# Reading a nanobody interface with guanylate kinase

The target is a bacterial guanylate kinase: MPENPSSLFIVLAGPAGSGKSTLCDRMVAEDPSFSRVVTTTTRPPRPGEVHGVHYHFFSPDEFERRVAAGEFLEWAQVHGKDRGRQYGTLAASVLDPIKAGRNLIMSVDVQGVESFRRAAQTNPLLARHMATVFIVVDHERLVARMRERAQDNEAEIAGRMKTAERELREAHKFDYRIQSRTRDEDFAALQAIIAQVRAKRG

The starting binder is a nanobody: QVQLVESGGGLVQAGGSLRLSCAASGFFIHDQYNAWYRQAPGKEREWVAAILSYGGTTKYADSVKGRFTISRDNAKNTVYLQMNSLKPEDTAVYYCYVDRGEDYWGQGTQVTVSA

The two are predicted to dock like this:
Amino acid sequence: MPENPSSLFIVLAGPAGSGKSTLCDRMVAEDPSFSRVVTTTTRPPRPGEVHGVHYHFFSPDEFERRVAAGEFLEWAQVHGKDRGRQYGTLAASVLDPIKAGRNLIMSVDVQGVESFRRAAQTNPLLARHMATVFIVVDHERLVARMRERAQDNEAEIAGRMKTAERELREAHKFDYRIQSRTRDEDFAALQAIIAQVRAKRG
Amino acid sequence: QVQLVESGGGLVQAGGSLRLSCAASGFFIHDQYNAWYRQAPGKEREWVAAILSYGGTTKYADSVKGRFTISRDNAKNTVYLQMNSLKPEDTAVYYCYVDRGEDYWGQGTQVTVSA
Repeated sequence: MPENPSSLFIVLAGPAGSGKSTLCDRMVAEDPSFSRVVTTTTRPPRPGEVHGVHYHFFSPDEFERRVAAGEFLEWAQVHGKDRGRQYGTLAASVLDPIKAGRNLIMSVDVQGVESFRRAAQTNPLLARHMATVFIVVDHERLVARMRERAQDNEAEIAGRMKTAERELREAHKFDYRIQSRTRDEDFAALQAIIAQVRAKRG
Repeated sequence: QVQLVESGGGLVQAGGSLRLSCAASGFFIHDQYNAWYRQAPGKEREWVAAILSYGGTTKYADSVKGRFTISRDNAKNTVYLQMNSLKPEDTAVYYCYVDRGEDYWGQGTQVTVSA
């Protein structure tokens, strides 16, 4: 299939509480040309989940076979868990929709983004279509969001803030950054980035 | 520490309504598979409703479709089950469930629907 140079794979990252998943959901809901990436897991489907729609549900043997075959762009096992708790993103789950002219968006942690960057070093199609976006949230705003949502004690908030601050130090590695304001402003910023990427590559 | 705490159960007459809440602490509920299950005396635990982990799509067991509504309030980190047109068959202990790489269950809240 001919490559569509305007097709995008947008990878959103940001600390817990940044709203990255909300932005991802909104983009898919408001732009029919965007789809979420269907990732892969070894856990069994929960009621209401459908293979190929919500996840690709693989046996642990099949997952591990495909890991060994280099078919994943990124993968991980949930720490301290058995083989039934593995997650990953198949290369085909990104590249096949891109080749078909679709746009993709997903939210991931900074470790997953690093795996995508490594894959892009040896995959020109991925490198041409991928754009990474980091959502920057100031300290005070992030603390306020954590208090409102979880109602955790101060020690729990402090621990999560240490993790968030580590993640915020990764912002410089991303192609684009959004300084988080309101949900509407953040979405407008994402749309502006998409337009900018398309103009640059077009 | 992850905790799920259900509330809102009680005794209600058939045809009535009840709203269950499940407050989560130690993690954010957005982007997680959130569900309600129930277990009647002498029966196996059965799935009732879910909000799927991606896209926020809601799904329901056939026995409750059209009568029950699952929702979540991310600001309060809480999942709800609005139960309308209750029937004696809905009598059960209702459990909140979250899949965030592990299975997390609440301790349950009793719902009793009298004829």

The site includes the target's loop from R43 to E49, nearby R36 and R85, and a surface around A16, G17 and R149. Residues are numbered sequentially along each chain, not by an antibody scheme. All structures and binding effects here are inferred by computation, not observed. Each mutant is built on, and compared with, the best design so far, called the baseline.

## The CDR2 and CDR3 contacts

Does L52I/D99N favour or disfavour binding? It is predicted to disfavour it strongly. In the baseline, CDR2's L52 rests against target G48 and H54, while CDR3's D99 forms salt bridges with target R43, R46 and R85. The mutant cannot be placed reliably. Removing a charge among arginines is a plausible cause, but isoleucine's different branching could also matter.

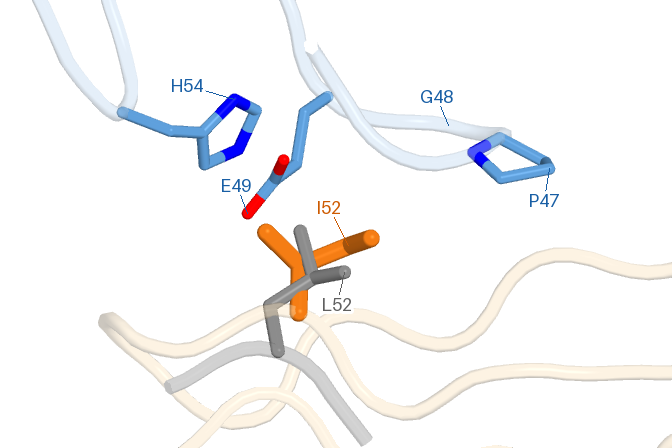
Binder L52I beside target P47, G48, E49 and H54, with the old side chain gray, the new one orange and target residues blue. Only one of the repeated predictions is pictured each time, with dashes for its possible hydrogen bonds; some don't hold up in repeat predictions, and the text doesn't count them.

Should G55Q go into the affinity-maturation round? No; it is predicted to undermine binding badly. G55 in CDR2 only grazes target D25 and R36, and with glutamine there the model finds no convincing complex. Glycine may allow a backbone turn that other residues adopt less easily.

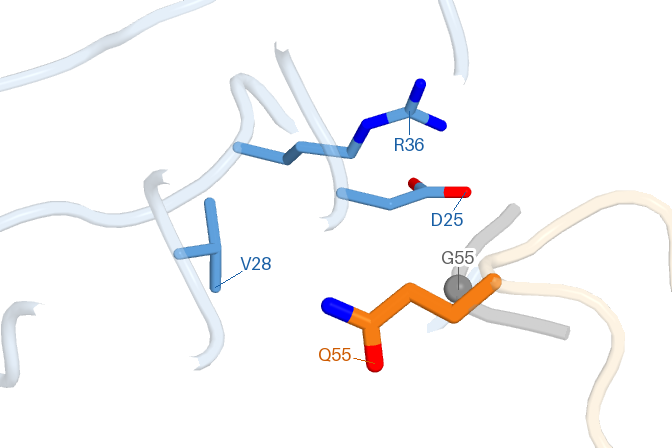
Binder G55Q near target D25 and R36.

Is it true that the D103E mutant and the baseline bind about equally? No; the mutant is expected to bind worse. CDR3's D103 pairs with target R46 and R85, whereas the glutamate version has no dependable docking. The charge is unchanged, so the extra carbon may put it in the wrong place.

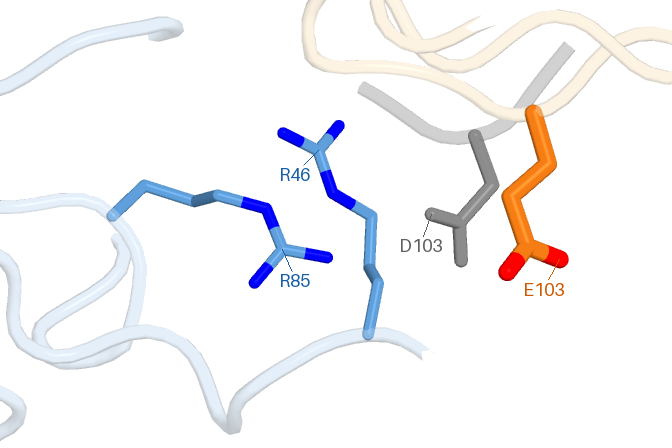
Binder D103E with target R46 and R85.

## Aromatic side chains and their neighbours

What does F28V do to binding? The calculation says it weakens it. CDR1's F28 lies against target A16, G17, M146 and R149, and the mutant's placement is uncertain. Valine is hydrophobic too, but is probably too short to span this surface.

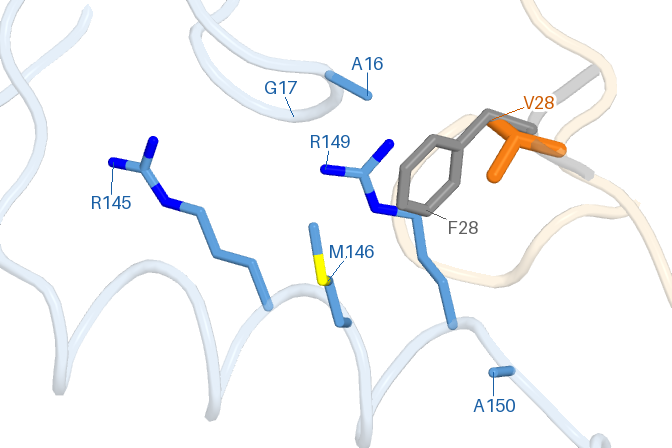
Binder F28V among target A16, G17, M146 and R149.

Is L52Y/G101F worth taking into maturation? No; modelled binding falls sharply. Binder L52 sits against target G48 and H54, and CDR3's G101 skims target V78, K81, R85 and Y87. With both rings added, no reliable complex emerges. Crowding is possible, but neither mutation can be singled out.

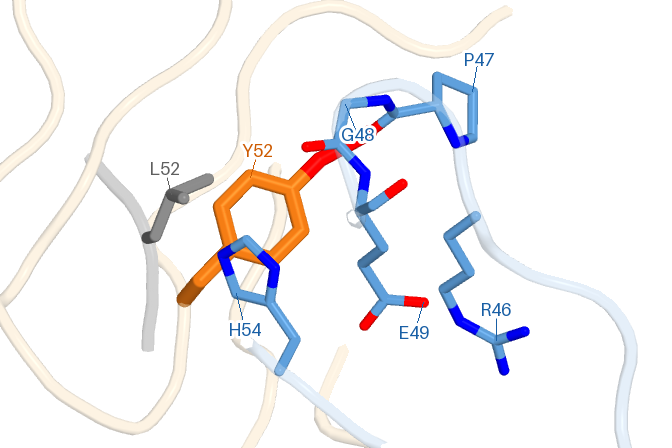
Binder L52Y beside target P47, G48 and H54.

True or false: Y54P leaves binding about where it was? False; the mutant is predicted to bind better, and becomes the baseline. CDR2's Y54 leans on target R36, and proline keeps that contact while also meeting target Y55. Elsewhere, binder D99 settles against target R46, though binder E102 loses target K81. Proline may stiffen the turn in a shape that suits the site.

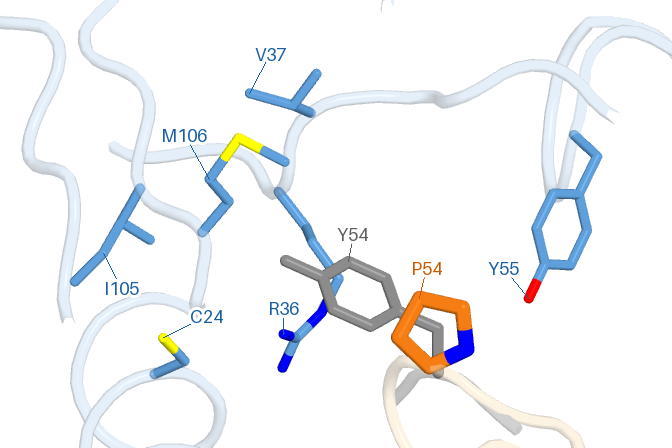
Binder Y54P near target R36, V37 and Y55.

Does D31N/L52M help or hinder binding? It is computed to hinder it greatly. CDR1's D31 hydrogen-bonds to target S21, and binder L52 lies along target G48, E49 and H54. The mutant has no trustworthy placement. Every replacement of L52 so far has fared badly, suggesting that leucine's shape matters, though each came with another mutation.

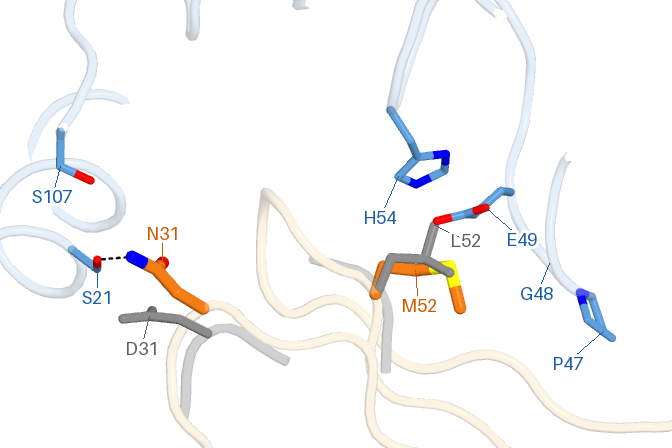
Binder D31N/L52M with target S21, G48, E49 and H54.

Should Y33K/G55V be carried into maturation? No; the predicted loss of binding is large. CDR1's Y33 rests on target R46 and E49 and hydrogen-bonds to the backbone of target P47, while binder G55 makes only glancing contact. The model cannot dock this mutant with confidence. Lysine replaces the ring with a positive charge beside an arginine, and valine may strain the CDR2 turn; either could be responsible.

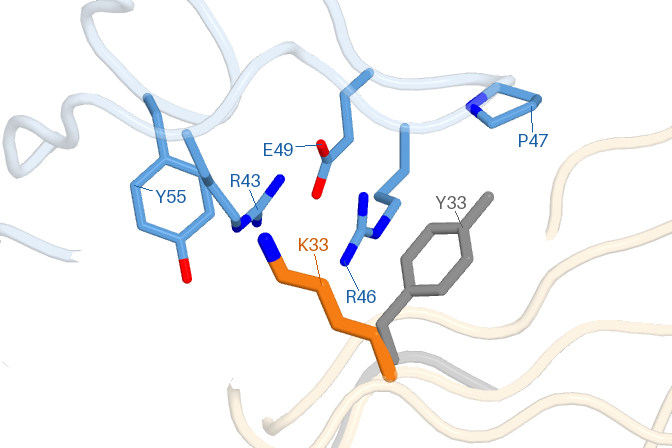
Binder Y33K, laid onto the earlier design's pose, near target R43, R46, P47 and E49.

## CDR1 and the surface around target R149

Do the H30D/G101H mutant and the baseline bind about equally? No; the mutant is expected to bind better, and both mutations are kept. CDR1's H30 hydrogen-bonds to target R149, whereas D30 has no consistent partner in this model. Binder G101 makes backbone hydrogen bonds to target H79 and R85; histidine keeps the R85 bond and adds contact with target V78. Binder E102 also regains its salt bridge to target K81. The gain may come from CDR3, but the mutations are not tested separately.

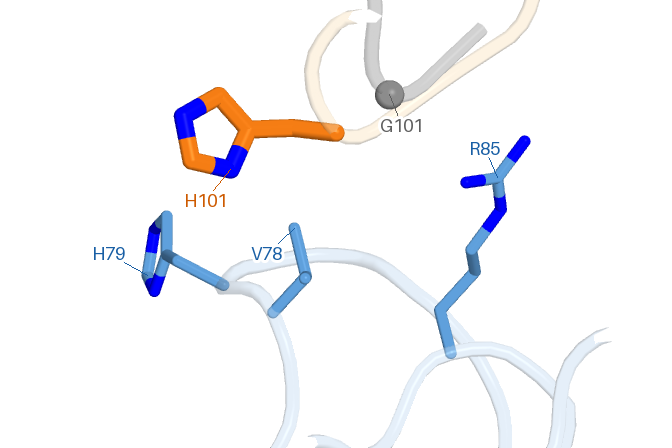
Binder G101H beside target V78, H79 and R85.

Does I29V favour or disfavour binding? Neither, by prediction, so the baseline keeps I29. This CDR1 position makes no lasting target contact with either side chain, which may explain why removing a methyl group matters little.

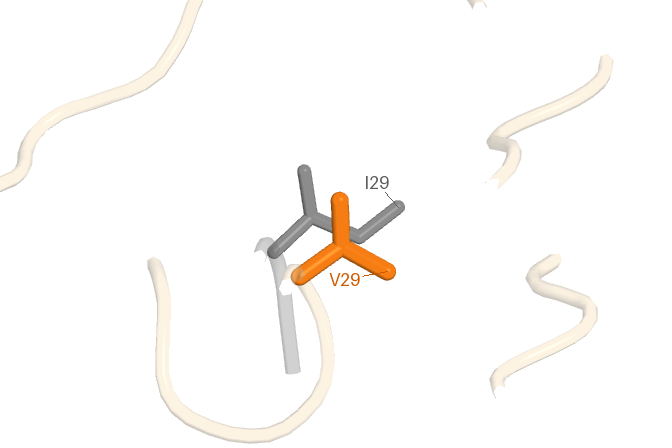
Binder I29V, with no target residue close enough to draw.

Does N34M belong in the maturation round? Yes; it is predicted to boost binding, and joins the baseline. Neither asparagine nor methionine at this CDR1 position engages the target steadily. New backbone hydrogen bonds instead link binder Q1 to target E156, and binder G26 to target A150 and R160. Meanwhile, binder D31 and Y97 lose their bonds to target S21 and R46, respectively. This position usually points into a nanobody's core, so methionine may improve the loop's seating from within.

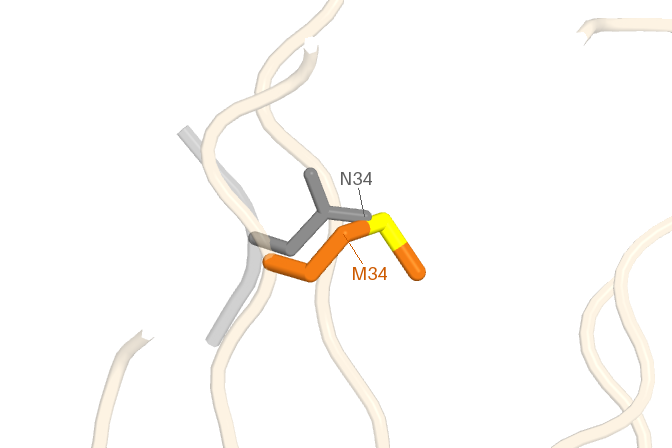
Binder N34M, with no target residue within drawing range.

Is it true that F27I makes little difference to binding? No; the mutant's computed binding is worse. CDR1's F27 only brushes target A150, and isoleucine only brushes target R160. Its neighbours change more: binder G26 loses its backbone bond to target A150, binder F28 leaves target R145, and binder D30 loses a salt bridge that it makes with target R149 in this baseline. Despite gains elsewhere, the ring seems useful for holding the loop in position.

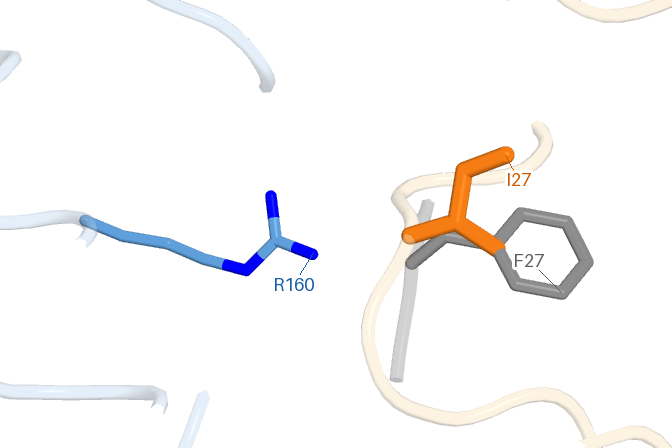
Binder F27I near target R160.

Which way does F28Y move binding? The model has it getting weaker. Binder F28 now covers target A16, G17, R145, M146 and R149; tyrosine gives up R145 and M146. The bond from binder G26 to target A150 also goes. The added hydroxyl may be awkward in a spot suited to a nonpolar ring.

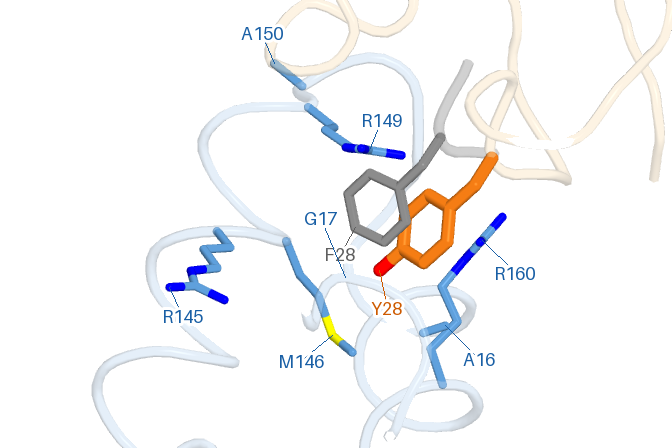
Binder F28Y among target A16, G17, R145, M146 and R149.

## The target's P47 loop and the polar contacts

Should A50Y enter maturation? No; it is expected to damage binding severely. CDR2's A50 just reaches target P47, and the mutant yields no reliable complex. There is probably too little room for tyrosine against this loop.

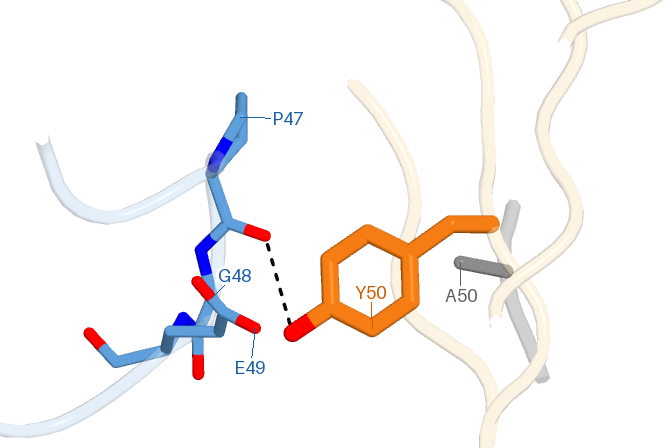
Binder A50Y facing target P47, G48 and E49.

True or false: the G55Q/D99S mutant binds about as well as the baseline? False; it is predicted to bind worse. Binder G55 has a backbone hydrogen bond to target D25, whereas glutamine touches target H54 and bonds to its backbone. At binder position 99, serine still contacts and hydrogen-bonds to target R46, but the salt bridges with target R46 and R85 are gone. Glutamine can evidently be accommodated here, yet it scored poorly alone on the starting design, so the lost charge cannot take all the blame.

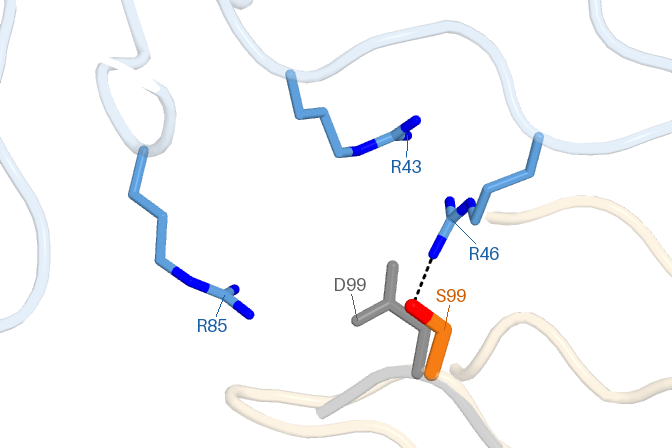
Binder D99S with target R43, R46 and R85.

Is D31Y favourable or unfavourable for binding? It is strongly unfavourable in the prediction. Binder D31 now only grazes target S21, while tyrosine lies against target S21, T22 and D25. Binder H101 loses a backbone bond to target K81, but new salt bridges appear elsewhere. The contacts do not explain so large a drop.

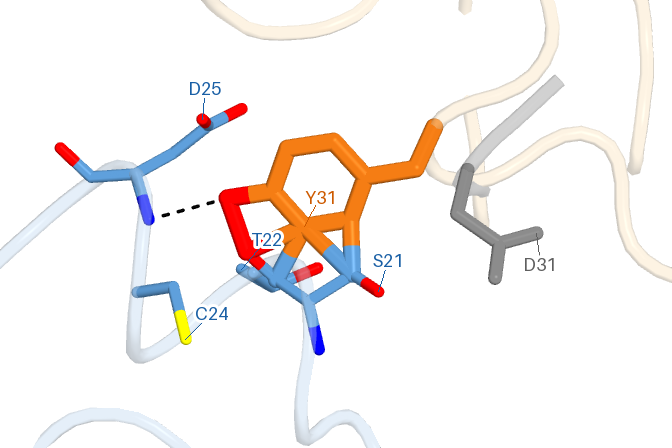
Binder D31Y beside target S21, T22 and D25.

Should F28Y/D30H advance to maturation? No; it is modelled to undermine binding. Tyrosine at binder position 28 again loses target R145 and M146. Histidine at position 30 gives up the salt bridge with target R149 and only skims target S21 and T22. Since F28Y is unfavourable alone, the cost of D30H is unclear.

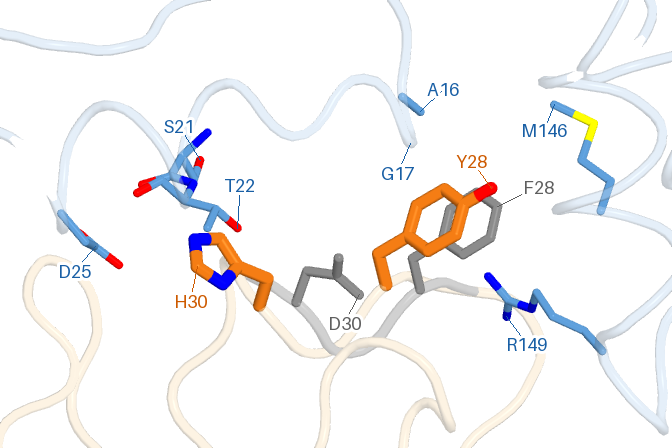
Binder F28Y/D30H near target G17, S21, T22, M146 and R149.

Do the Q32K/S53A mutant and the baseline bind about equally? Yes, as far as the prediction goes, and the baseline stays. CDR1's position 32 has no persistent target contact as glutamine or lysine. CDR2's S53 makes a backbone hydrogen bond to target R46, while alanine only brushes target E49 and Y55. Both positions seem tolerant of these changes, unless their effects cancel.

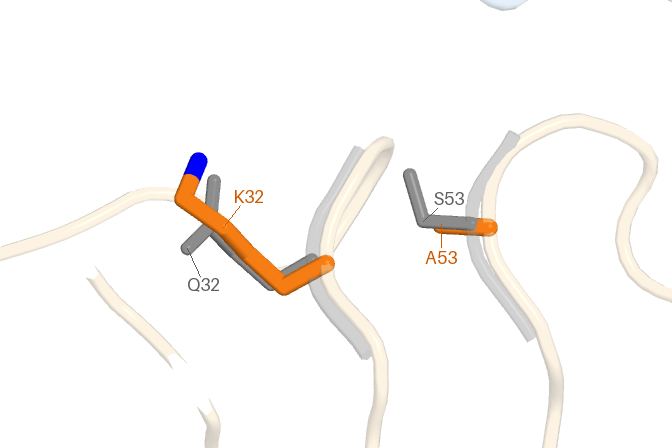
Binder Q32K/S53A, with no target residue near enough to show.

## What the target wants

The best design carries H30D/N34M/Y54P/G101H. It has a confidently modelled interface and is predicted to bind far better than the starting nanobody.

Its sequence is: QVQLVESGGGLVQAGGSLRLSCAASGFFIDDQYMAWYRQAPGKEREWVAAILSPGGTTKYADSVKGRFTISRDNAKNTVYLQMNSLKPEDTAVYYCYVDRHEDYWGQGTQVTVSA

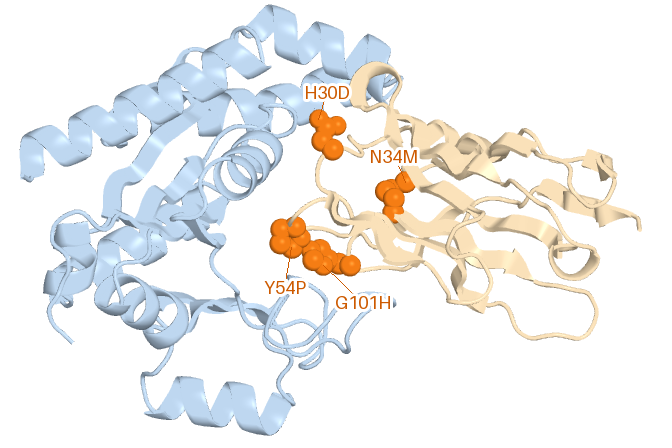
The final complex, with the target pale blue, the binder pale orange and side chains that differ from the start as orange spheres.

The predictions favour phenylalanine at binder position 28, spanning target A16, G17, R145, M146 and R149. Binder Y33, W47 and L52 fit against the target's loop around P47, and are best retained. Acidic side chains suit the basic patches: in the final model binder D99 pairs with target R46 and R85, binder E102 with target K81, and binder D30 with target R149. Binder H101 rests on target V78 and Y87, although its benefit is seen only together with D30.

Loop shape appears to matter alongside direct contact. In the binder, the predictions favour proline at 54, glycine at 55, methionine at 34 and phenylalanine at 27, while positions 29, 32 and 53 seem to tolerate the changes tried. They argue against tyrosine at 31 or 50, valine or tyrosine at 28, and lengthening D103 to glutamate. Replacing Y33, L52 or D99 also looks risky, though that evidence comes only from double mutants.